# An antibody Fv against a DUF2171 protein

The target is a DUF2171 domain-containing protein from Pseudomonadota, or possibly one domain of it: MQIKRLLDDQEVFIGDRVLDAQGRSYAFLEHSSDELVVAAEDGRPTCFKPEALGCYVIHVNRTDRGLAITEGSN

The starting Fv, with heavy (H:) and light (L:) chains each numbered sequentially, is: VH: QITLKESGPTLVKPTQTLTLTCTFSGFSLSTSGNRLSWIRQPPGKALEWLALIFSSGYKFNNPSLKSRLTVTKDTSKNQVVLTMTNMDPVDTATYYCARAYSPSGFDYWGQGTLVTVSS VL: DIQMTQSPSSLSTSVGDRVTITCRASQGISDYLAWYQQKPGKAPKLLIYEASNLQSGVASRFSGSGSGTDFTFTISSLQPEDVATYFCQQRKHIPPTFGQGTKLEIK

This is the structural model for those sequences.
Amino acid sequence: MQIKRLLDDQEVFIGDRVLDAQGRSYAFLEHSSDELVVAAEDGRPTCFKPEALGCYVIHVNRTDRGLAITEGSN
Amino acid sequence: QITLKESGPTLVKPTQTLTLTCTFSGFSLSTSGNRLSWIRQPPGKALEWLALIFSSGYKFNNPSLKSRLTVTKDTSKNQVVLTMTNMDPVDTATYYCARAYSPSGFDYWGQGTLVTVSS
Amino acid sequence: DIQMTQSPSSLSTSVGDRVTITCRASQGISDYLAWYQQKPGKAPKLLIYEASNLQSGVASRFSGSGSGTDFTFTISSLQPEDVATYFCQQRKHIPPTFGQGTKLEIK
């Protein structure tokens, strides 16, 4: 599974910054299909629904090699 | 069928290091959403969370005990090991390992092991 | 750390009665709250997750409600096998923290 930003569909990797609705910044630590775990500035992990951090979860099953990019995706 | 079992010494002297092993089956810690924690309960007191390992391998120790705790995993053996240094009589508790699967709380627990710290 | 305060600390009531236990978080935890039952000498058993979702295999007389800071756990009609200590637990912020428990007894 991958995490993407709602704003621009860019992938979010471990260590990337994500923002809540108040603009507070967090470091991405882990995800499940229903949850992001992020670190606040004090390093404490906190759980959010993906949409609360402007993100969504996508299932990536098209290829194990990561090379098969379908034309016309948007 | 998901099961967890704690193993290790039941009596430890003050200043010694405690090592506990959680052996689990019926799930893979590498599967996204699985989390394994060590949790303790002193006799007659509230549960206290000690440490967490996420499916990603990220680990977080309770800050009040952070320097005393080490958690390691052996995915091939379905084991997680807790090491706790400089044991004191106040650390006497039943020690549990427990699984959480997002978004659930701790849905599966081991039976627990009572660890007594005494001279 | 998030402090979880339960009320009451103990309760004694009759079979068939409605039981209500409350839990308050020291700061907002959305719906990231669970309720557990623990009998003497046993590990806790998860009853309710995400404040109001009944765990699989748990009797329908158990329920939960609330969000933010104030949460309620209810047993609609107390049964003899419900004698136990009940805990709330937040998992919004790590470390997860537990309430001190409510000891439930039958008169």
């Amino acid at each position: 599974m991958q995490i993407k930003r709602l704003l621009d569909d860019q992938e979010v990797f471990i260590g990337d910054r994500v923002l809540d609705a108040q603009g507070r910044s967090y470091a991405f630590l882990e995800h499940s299909s229903d949850e992001l775990v992020v670190a606040a500035e004090d390093g404490r992990p906190t759980c959010f629904k993906p949409e609360a951090l402007g993100c969504y979860v996508i299932h990536v099953n098209r290829t194990d090699r990561g090379l098969a990019i379908t034309e016309g995706s948007n | 069928q998901i099961t967890l079992k704690e193993s290790g010494p039941t009596l430890v002297k003050p200043t010694q290091t405690l090592t506990l092993t959680c052996t689990f089956s019926g799930f893979s810690l590498s599967t996204s959403g699985n989390r394994l924690s060590w949790i303790r309960q002193p006799p007659g007191k509230a549960l206290e969370w000690l440490a967490l390992i996420f499916s990603s391998g990220y680990k977080f120790n309770n800050p009040s005990l952070k320097s005393r705790l080490t958690v390691t995993k052996d995915t091939s053996k379905n084991q997680v090991v807790l090491t706790m240094t400089n044991m004191d009589p106040v650390d006497t508790a039943t020690y549990y390992c427990a699984r959480a699967y997002s978004p659930s709380g701790f849905d599966y627990w081991g039976q627990g092991t009572l660890v007594t710290v005494s001279s | 750390d998030i402090q979880m305060t339960q009320s009451p600390s103990s309760l004694s009531t009759s079979v068939g009665d409605r039981v209500t236990i409350t839990c308050r978080a020291s700061q907002g935890i959305s719906d990231y709250l669970a309720w557990y039952q623990q009998k003497p000498g046993k590990a806790p058993k998860l009853l309710i997750y995400e404040a109001s979702n009944l765990q699989s295999g748990v009797a329908s007389r158990f329920s939960g409600s609330g969000s933010g800071t104030d949460f309620t756990f209810t047993i609609s009609s107390l049964q003899p096998e419900d004698v136990a200590t009940y805990f709330c637990q937040q998992r919004k912020h790590i470390p997860p923290t537990f309430g001190q428990g409510t000891k439930l007894e039958i008169k």

All structures and binding effects here come from evaluating computer-generated complexes, not from measurement.

## 1. H:F60Y and L:Y32F

H:Phe60 in CDR-H2 rests against target Arg44 and Pro45. L:Tyr32 in CDR-L1 contacts target Cys47 and Phe48 and hydrogen-bonds to the Lys49 backbone.

With both replacements in place, the target is predicted to be engaged better, and this variant becomes the template for further changes. H:Tyr60 also reaches target Gly43, while L:Phe32 trades its hydrogen bond for added packing against target Glu35 and Lys49. Broader ring contact at either site may explain the gain.

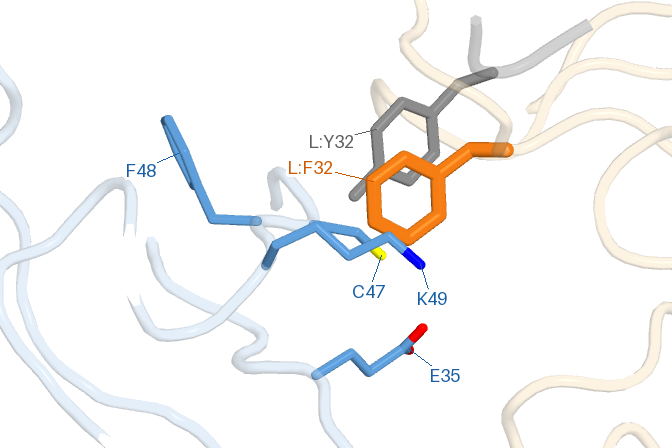
L:Y32F is shown with the old side chain gray, the new one orange, and target Glu35, Cys47, Phe48 and Lys49 blue. Here and below, any dashes link polar atoms that lie close in one sampled model; the discussion ignores those that don't recur across predictions.

## 2. L:D31W and L:F32I

In CDR-L1, L:Asp31 forms a salt bridge with target Lys49, and L:Phe32 lies against target Glu35 and Cys47 through Lys49.

This variant is classed as strongly reducing predicted affinity, so the template stays. No reliable bound structure emerges. Losing the charge pair, or exchanging a flat ring for a branched side chain, could be responsible.

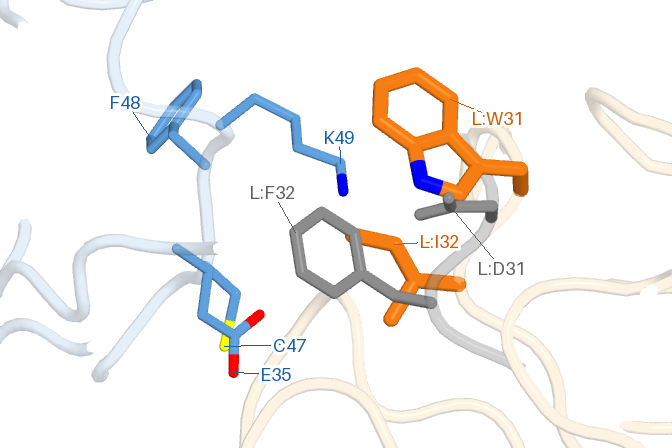
L:F32I and L:D31W appear beside target Glu35, Cys47, Phe48 and Lys49.

## 3. H:R35Y and H:F54E

H:Arg35 in CDR-H1 forms salt bridges with target Glu30 and Glu35. H:Phe54 in CDR-H2 covers target Glu30, Val37 and Pro45.

For this binder, the pair is expected to hinder binding severely and is dropped. The variant cannot be placed with confidence, but removing a positive charge and adding a negative one probably suits this acidic patch poorly.

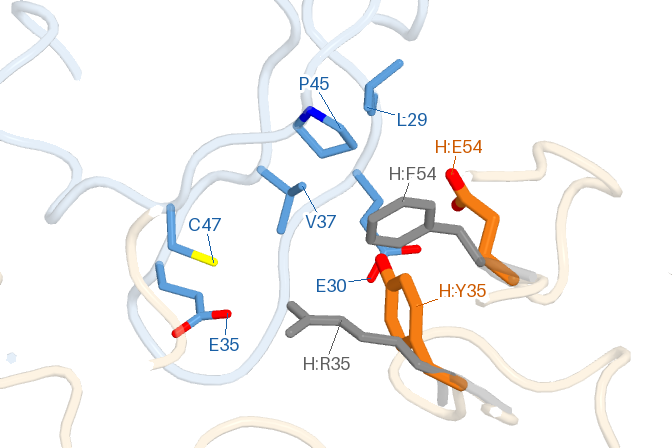
H:R35Y and H:F54E are overlaid on the template's pose near target Glu30, Glu35, Val37 and Pro45.

## 4. H:R35A and H:F54L

The same arginine, which bridges target Glu30 and Glu35, now becomes alanine, and the ring over target Val37 and Pro45 becomes leucine.

With these replacements, modelled engagement is far worse than the template's, and the geometry is uncertain. No acid is added this time, which suggests that losing the salt bridges, the ring or both is costly in itself.

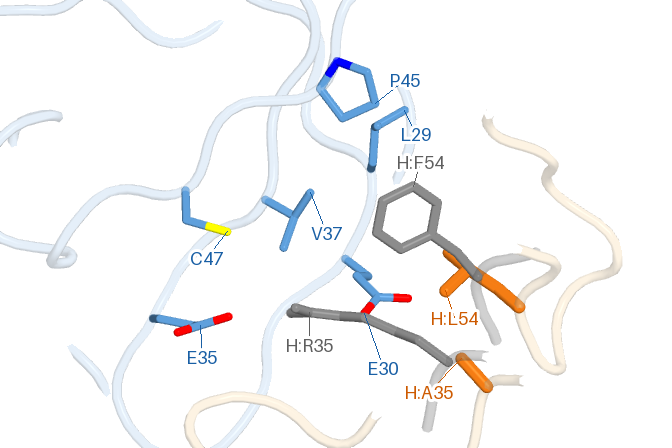
H:F54L and H:R35A are superimposed on the template's pose beside target Glu30, Glu35, Val37 and Pro45.

## 5. L:S30Y and L:K92F

L:Ser30 in CDR-L1 only grazes target Lys49. L:Lys92 in CDR-L3 leans on target Thr46 and hydrogen-bonds to the Cys47 backbone.

The prediction classes this variant as sharply affinity-reducing, with no dependable structure. Phenylalanine cannot donate a side-chain hydrogen bond as lysine can, and either new ring might crowd the interface.

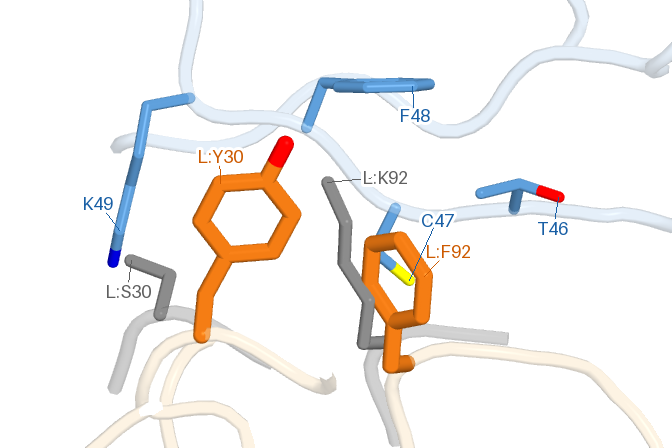
L:K92F and L:S30Y are drawn with target Thr46 through Lys49.

## 6. H:S102R and L:H93S

H:Ser102 in CDR-H3 touches and hydrogen-bonds to target Glu35, while L:His93 in CDR-L3 sits against target Thr46.

For this binder, the combination hinders predicted binding and is set aside. Its contacts cannot be assigned reliably. Arginine would complement the glutamate's charge but may be too long for this spot, and the histidine replacement's share is unknown.

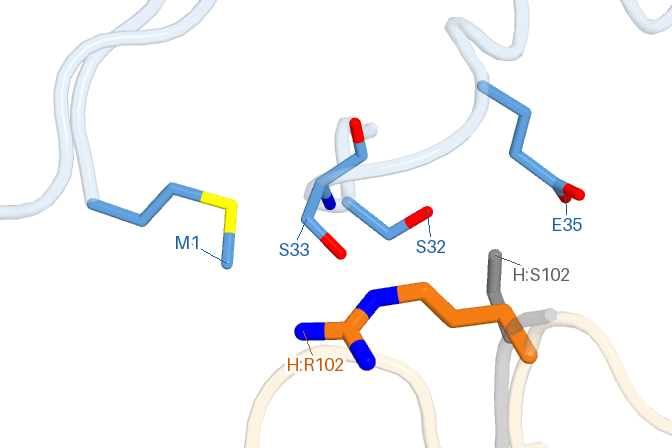
H:S102R appears with target Met1, Ser32, Ser33 and Glu35.

## 7. H:F54N and H:S56I

In CDR-H2, H:Phe54 contacts target Glu30, Val37 and Pro45, while H:Ser56 brushes target Leu29 and Glu30.

With these changes, the target is expected to be engaged much less well than by the template. No trustworthy complex results. A small polar asparagine plausibly covers the nonpolar patch poorly, although the isoleucine may also contribute.

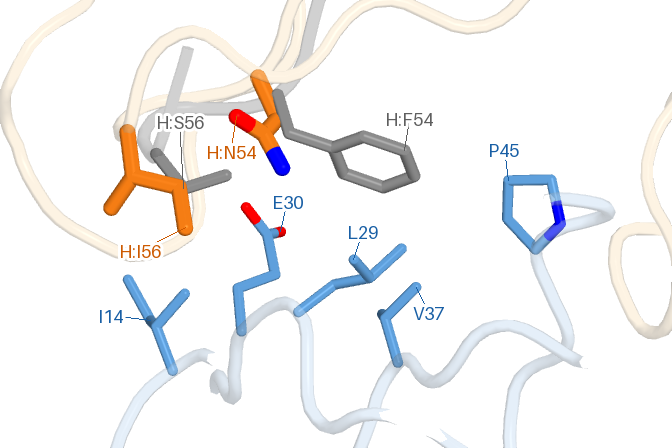
H:F54N and H:S56I are overlaid on the template's pose near target Leu29, Glu30, Val37 and Pro45.

## 8. H:S102G and H:P103R

In CDR-H3, H:Ser102 hydrogen-bonds to target Glu35, which H:Pro103 only just reaches.

The computed classification is affinity-reducing, and the template is kept. H:Gly102 skims target Ser32, Ser33 and Glu35, H:Arg103 lies against target Asp34, and L:Phe32 loses its packing with target Lys49. Adding glycine while removing proline may loosen the loop, and the arginine gains no salt bridge in return.

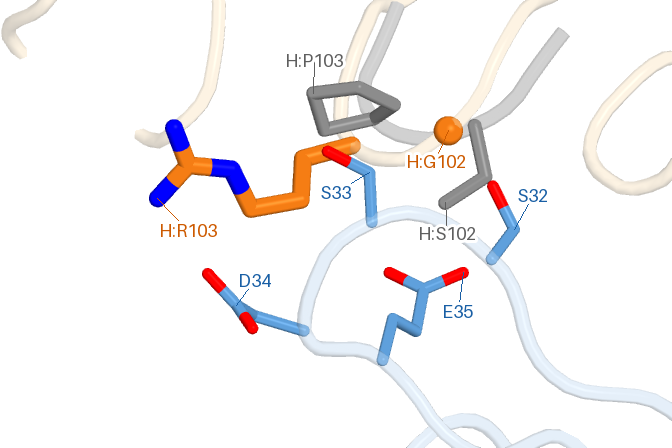
H:P103R and H:S102G are shown beside target Ser32 through Glu35.

## 9. H:Y60N and L:K92W

H:Tyr60 spans target Gly43, Arg44 and Pro45. L:Lys92 meets target Thr46 and the Cys47 backbone.

For this binder, the pair is predicted to hinder binding greatly, and the bound arrangement is unclear. Asparagine may offer too little packing surface, or tryptophan too much bulk beside the target strand.

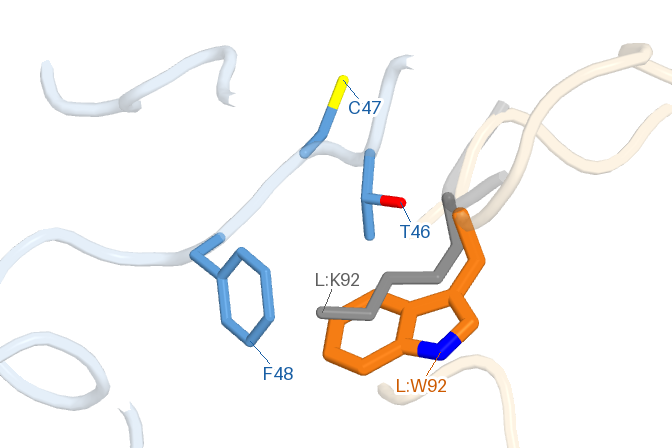
L:K92W is superimposed on the template's pose with target Thr46, Cys47 and Phe48.

## 10. H:S102R and L:F32L

H:Ser102 hydrogen-bonds to target Glu35, and L:Phe32 contacts that glutamate along with target Cys47 through Lys49.

With both in place, computed engagement falls far below the template's, and no convincing placement emerges. The drop exceeds that of variant 6, which shares H:S102R. This hints that the light-chain ring matters, though the comparison does not isolate it.

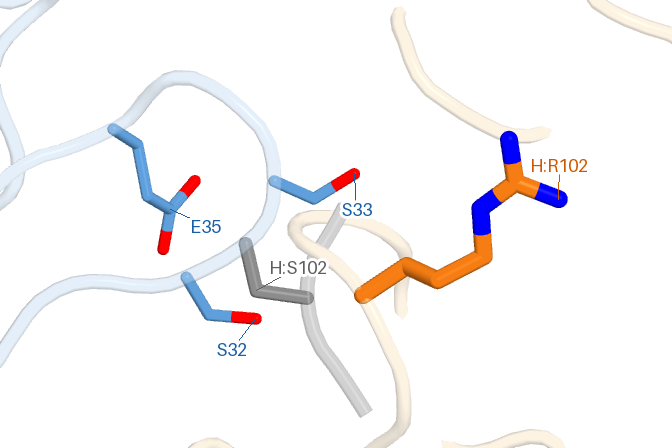
H:S102R is overlaid on the template's pose near target Ser32, Ser33 and Glu35.

## 11. H:S102G and L:I94Y

H:Ser102 hydrogen-bonds to target Glu35. L:Ile94 in CDR-L3 rests on target Pro45, and its backbone hydrogen-bonds to target Arg44 and Pro45.

This variant is predicted to be affinity-enhancing and becomes the template. L:Tyr94 keeps the isoleucine's contacts, while H:Gly102 loses the hydrogen bond and only grazes target Ser32 and Glu35. These contacts do not explain the gain. Because H:S102G is tolerated here, suspicion in variant 8 shifts toward H:P103R or the combination.

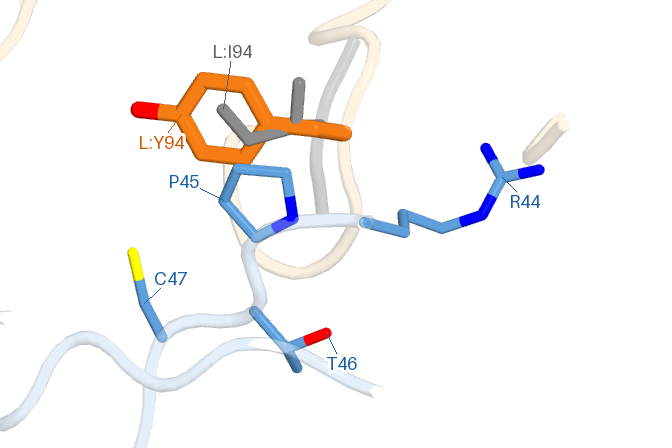
L:I94Y is drawn with target Arg44 through Cys47.

## 12. H:G33V and L:H93S

The backbone of H:Gly33 in CDR-H1 hydrogen-bonds to target Glu30, and L:His93 lies against target Thr46.

For this binder, the pair helps modelled binding, and both replacements enter the template. H:Val33 lightly contacts target Ser32 and Ser33, and L:Ser93 skims target Arg44 through Thr46. The benefit may be indirect, since neighboring H:Ser32 gains packing against target Glu30 and a backbone hydrogen bond to target Ser32. H:S102R now looks the likelier liability in variant 6.

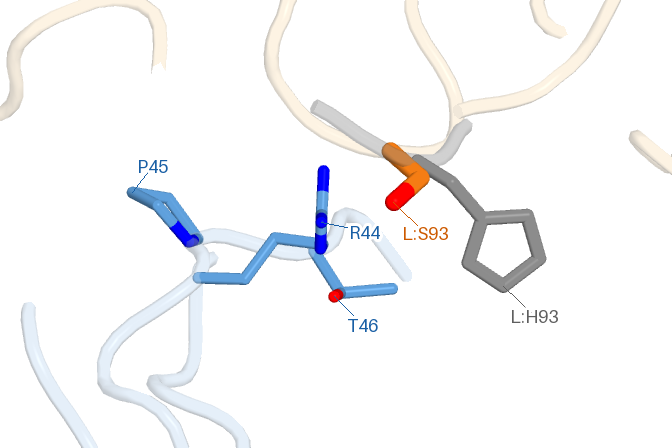
L:H93S appears beside target Arg44, Pro45 and Thr46.

## 13. H:S55D and H:Y58W

In CDR-H2, H:Ser55 hydrogen-bonds to target Glu30. H:Tyr58 contacts target Leu29 and hydrogen-bonds to the Gly43 backbone.

With these replacements, the target is predicted to be engaged worse than by the template. H:Asp55 puts a negative charge beside target Glu30, and H:Trp58 covers target Leu29 and Pro45 without the hydrogen bond. H:Ser32 loses its hold on target Glu30 through Ser32, although H:Val33 gains packing with target Ser33 and H:Ser56 bonds to target Glu30. Repulsion and lost bonds probably outweigh those additions.

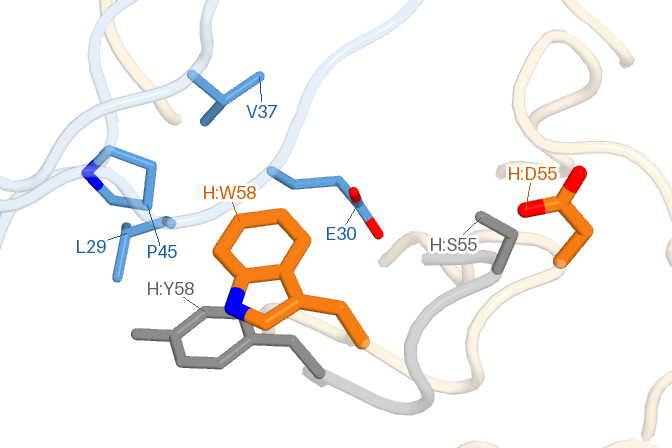
H:Y58W and H:S55D are shown near target Leu29, Glu30, Val37 and Pro45, with the template overlaid on the new pose.

## 14. H:P103L and L:S30Y

H:Pro103 makes marginal contact with target Ser33 and Glu35, as L:Ser30 does with target Lys49.

This variant falls in the affinity-reducing class by prediction and is not kept. H:Leu103 settles against target Glu35, but L:Tyr30 finds no consistent partner. L:Lys92 loses its packing with target Thr46, while L:Glu50 no longer sits close to the like-charged target Glu35. These mixed changes give no clear explanation, though proline may help shape CDR-H3.

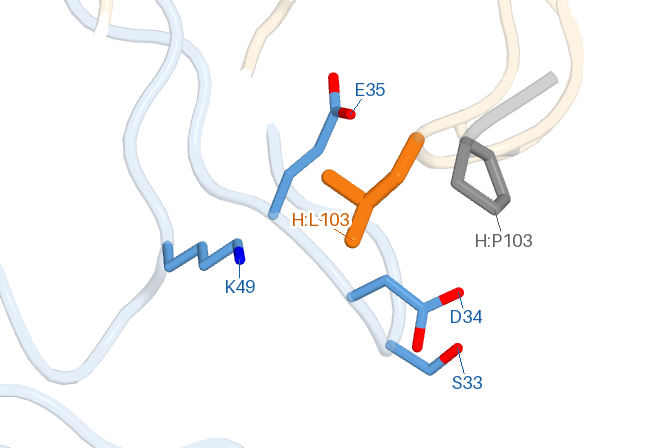
H:P103L is drawn with target Ser33, Asp34, Glu35 and Lys49.

## 15. H:Y60N and L:D31I

H:Tyr60 rests against target Arg44 and Pro45, and L:Asp31 pairs with target Lys49.

For this binder, the changes are expected to hinder binding badly, leaving the template unchanged. The new contacts are uncertain. Loss of the ring, as in variant 9, or of the salt bridge, as in variant 2, could account for the drop.

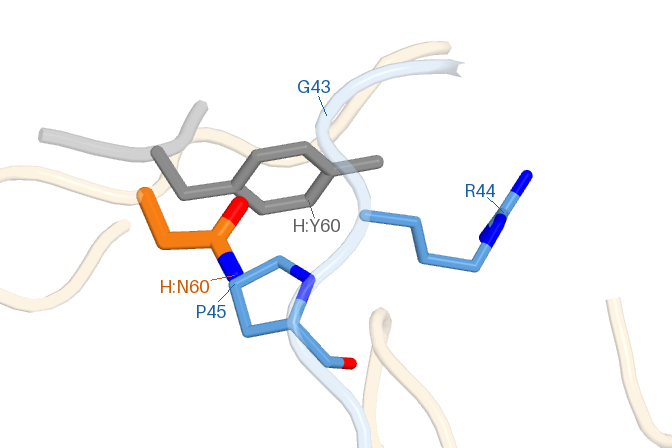
H:Y60N is superimposed on the template's pose beside target Gly43, Arg44 and Pro45.

## The resulting design

The best design is variant 12, carrying H:G33V, H:F60Y, H:S102G, L:Y32F, L:H93S and L:I94Y. Its predicted binding is far better than the starting Fv's, and its interface is modelled with moderate confidence.

Its sequence is: VH: QITLKESGPTLVKPTQTLTLTCTFSGFSLSTSVNRLSWIRQPPGKALEWLALIFSSGYKYNNPSLKSRLTVTKDTSKNQVVLTMTNMDPVDTATYYCARAYGPSGFDYWGQGTLVTVSS VL: DIQMTQSPSSLSTSVGDRVTITCRASQGISDFLAWYQQKPGKAPKLLIYEASNLQSGVASRFSGSGSGTDFTFTISSLQPEDVATYFCQQRKSYPPTFGQGTKLEIK

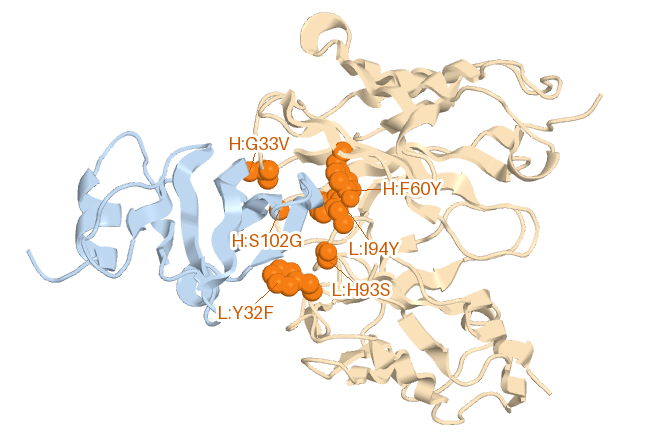
The whole complex shows the target in pale blue and the binder in pale orange, with replaced side chains as orange spheres.

## What this target wants

Every variant changes two residues, so preferences at single positions are inferences. Around target Glu30 and Glu35, the predictions favor positive charges at H:Arg35 and L:Arg91, with small hydrogen-bonding residues at H:Ser32 and H:Ser55. Acids suit the basic sites: L:Asp31 and L:Glu50 pair with target Lys49, and L:Asp1 with target Arg44.

Aromatic rings at H:Phe54, H:Tyr58, H:Tyr60, L:Phe32 and L:Tyr94 cover the target's strands around Leu29, Val37, Pro45 and Phe48. L:Lys92 and L:Tyr94 anchor CDR-L3 through backbone hydrogen bonds to target Cys47 and Pro45.

The predictions disfavor replacing those rings with nonaromatic residues, breaking the salt bridges, or placing acids near target Glu30. They also caution against rings in place of L:Ser30 or L:Lys92, arginine in place of H:Gly102, and removal of H:Pro103.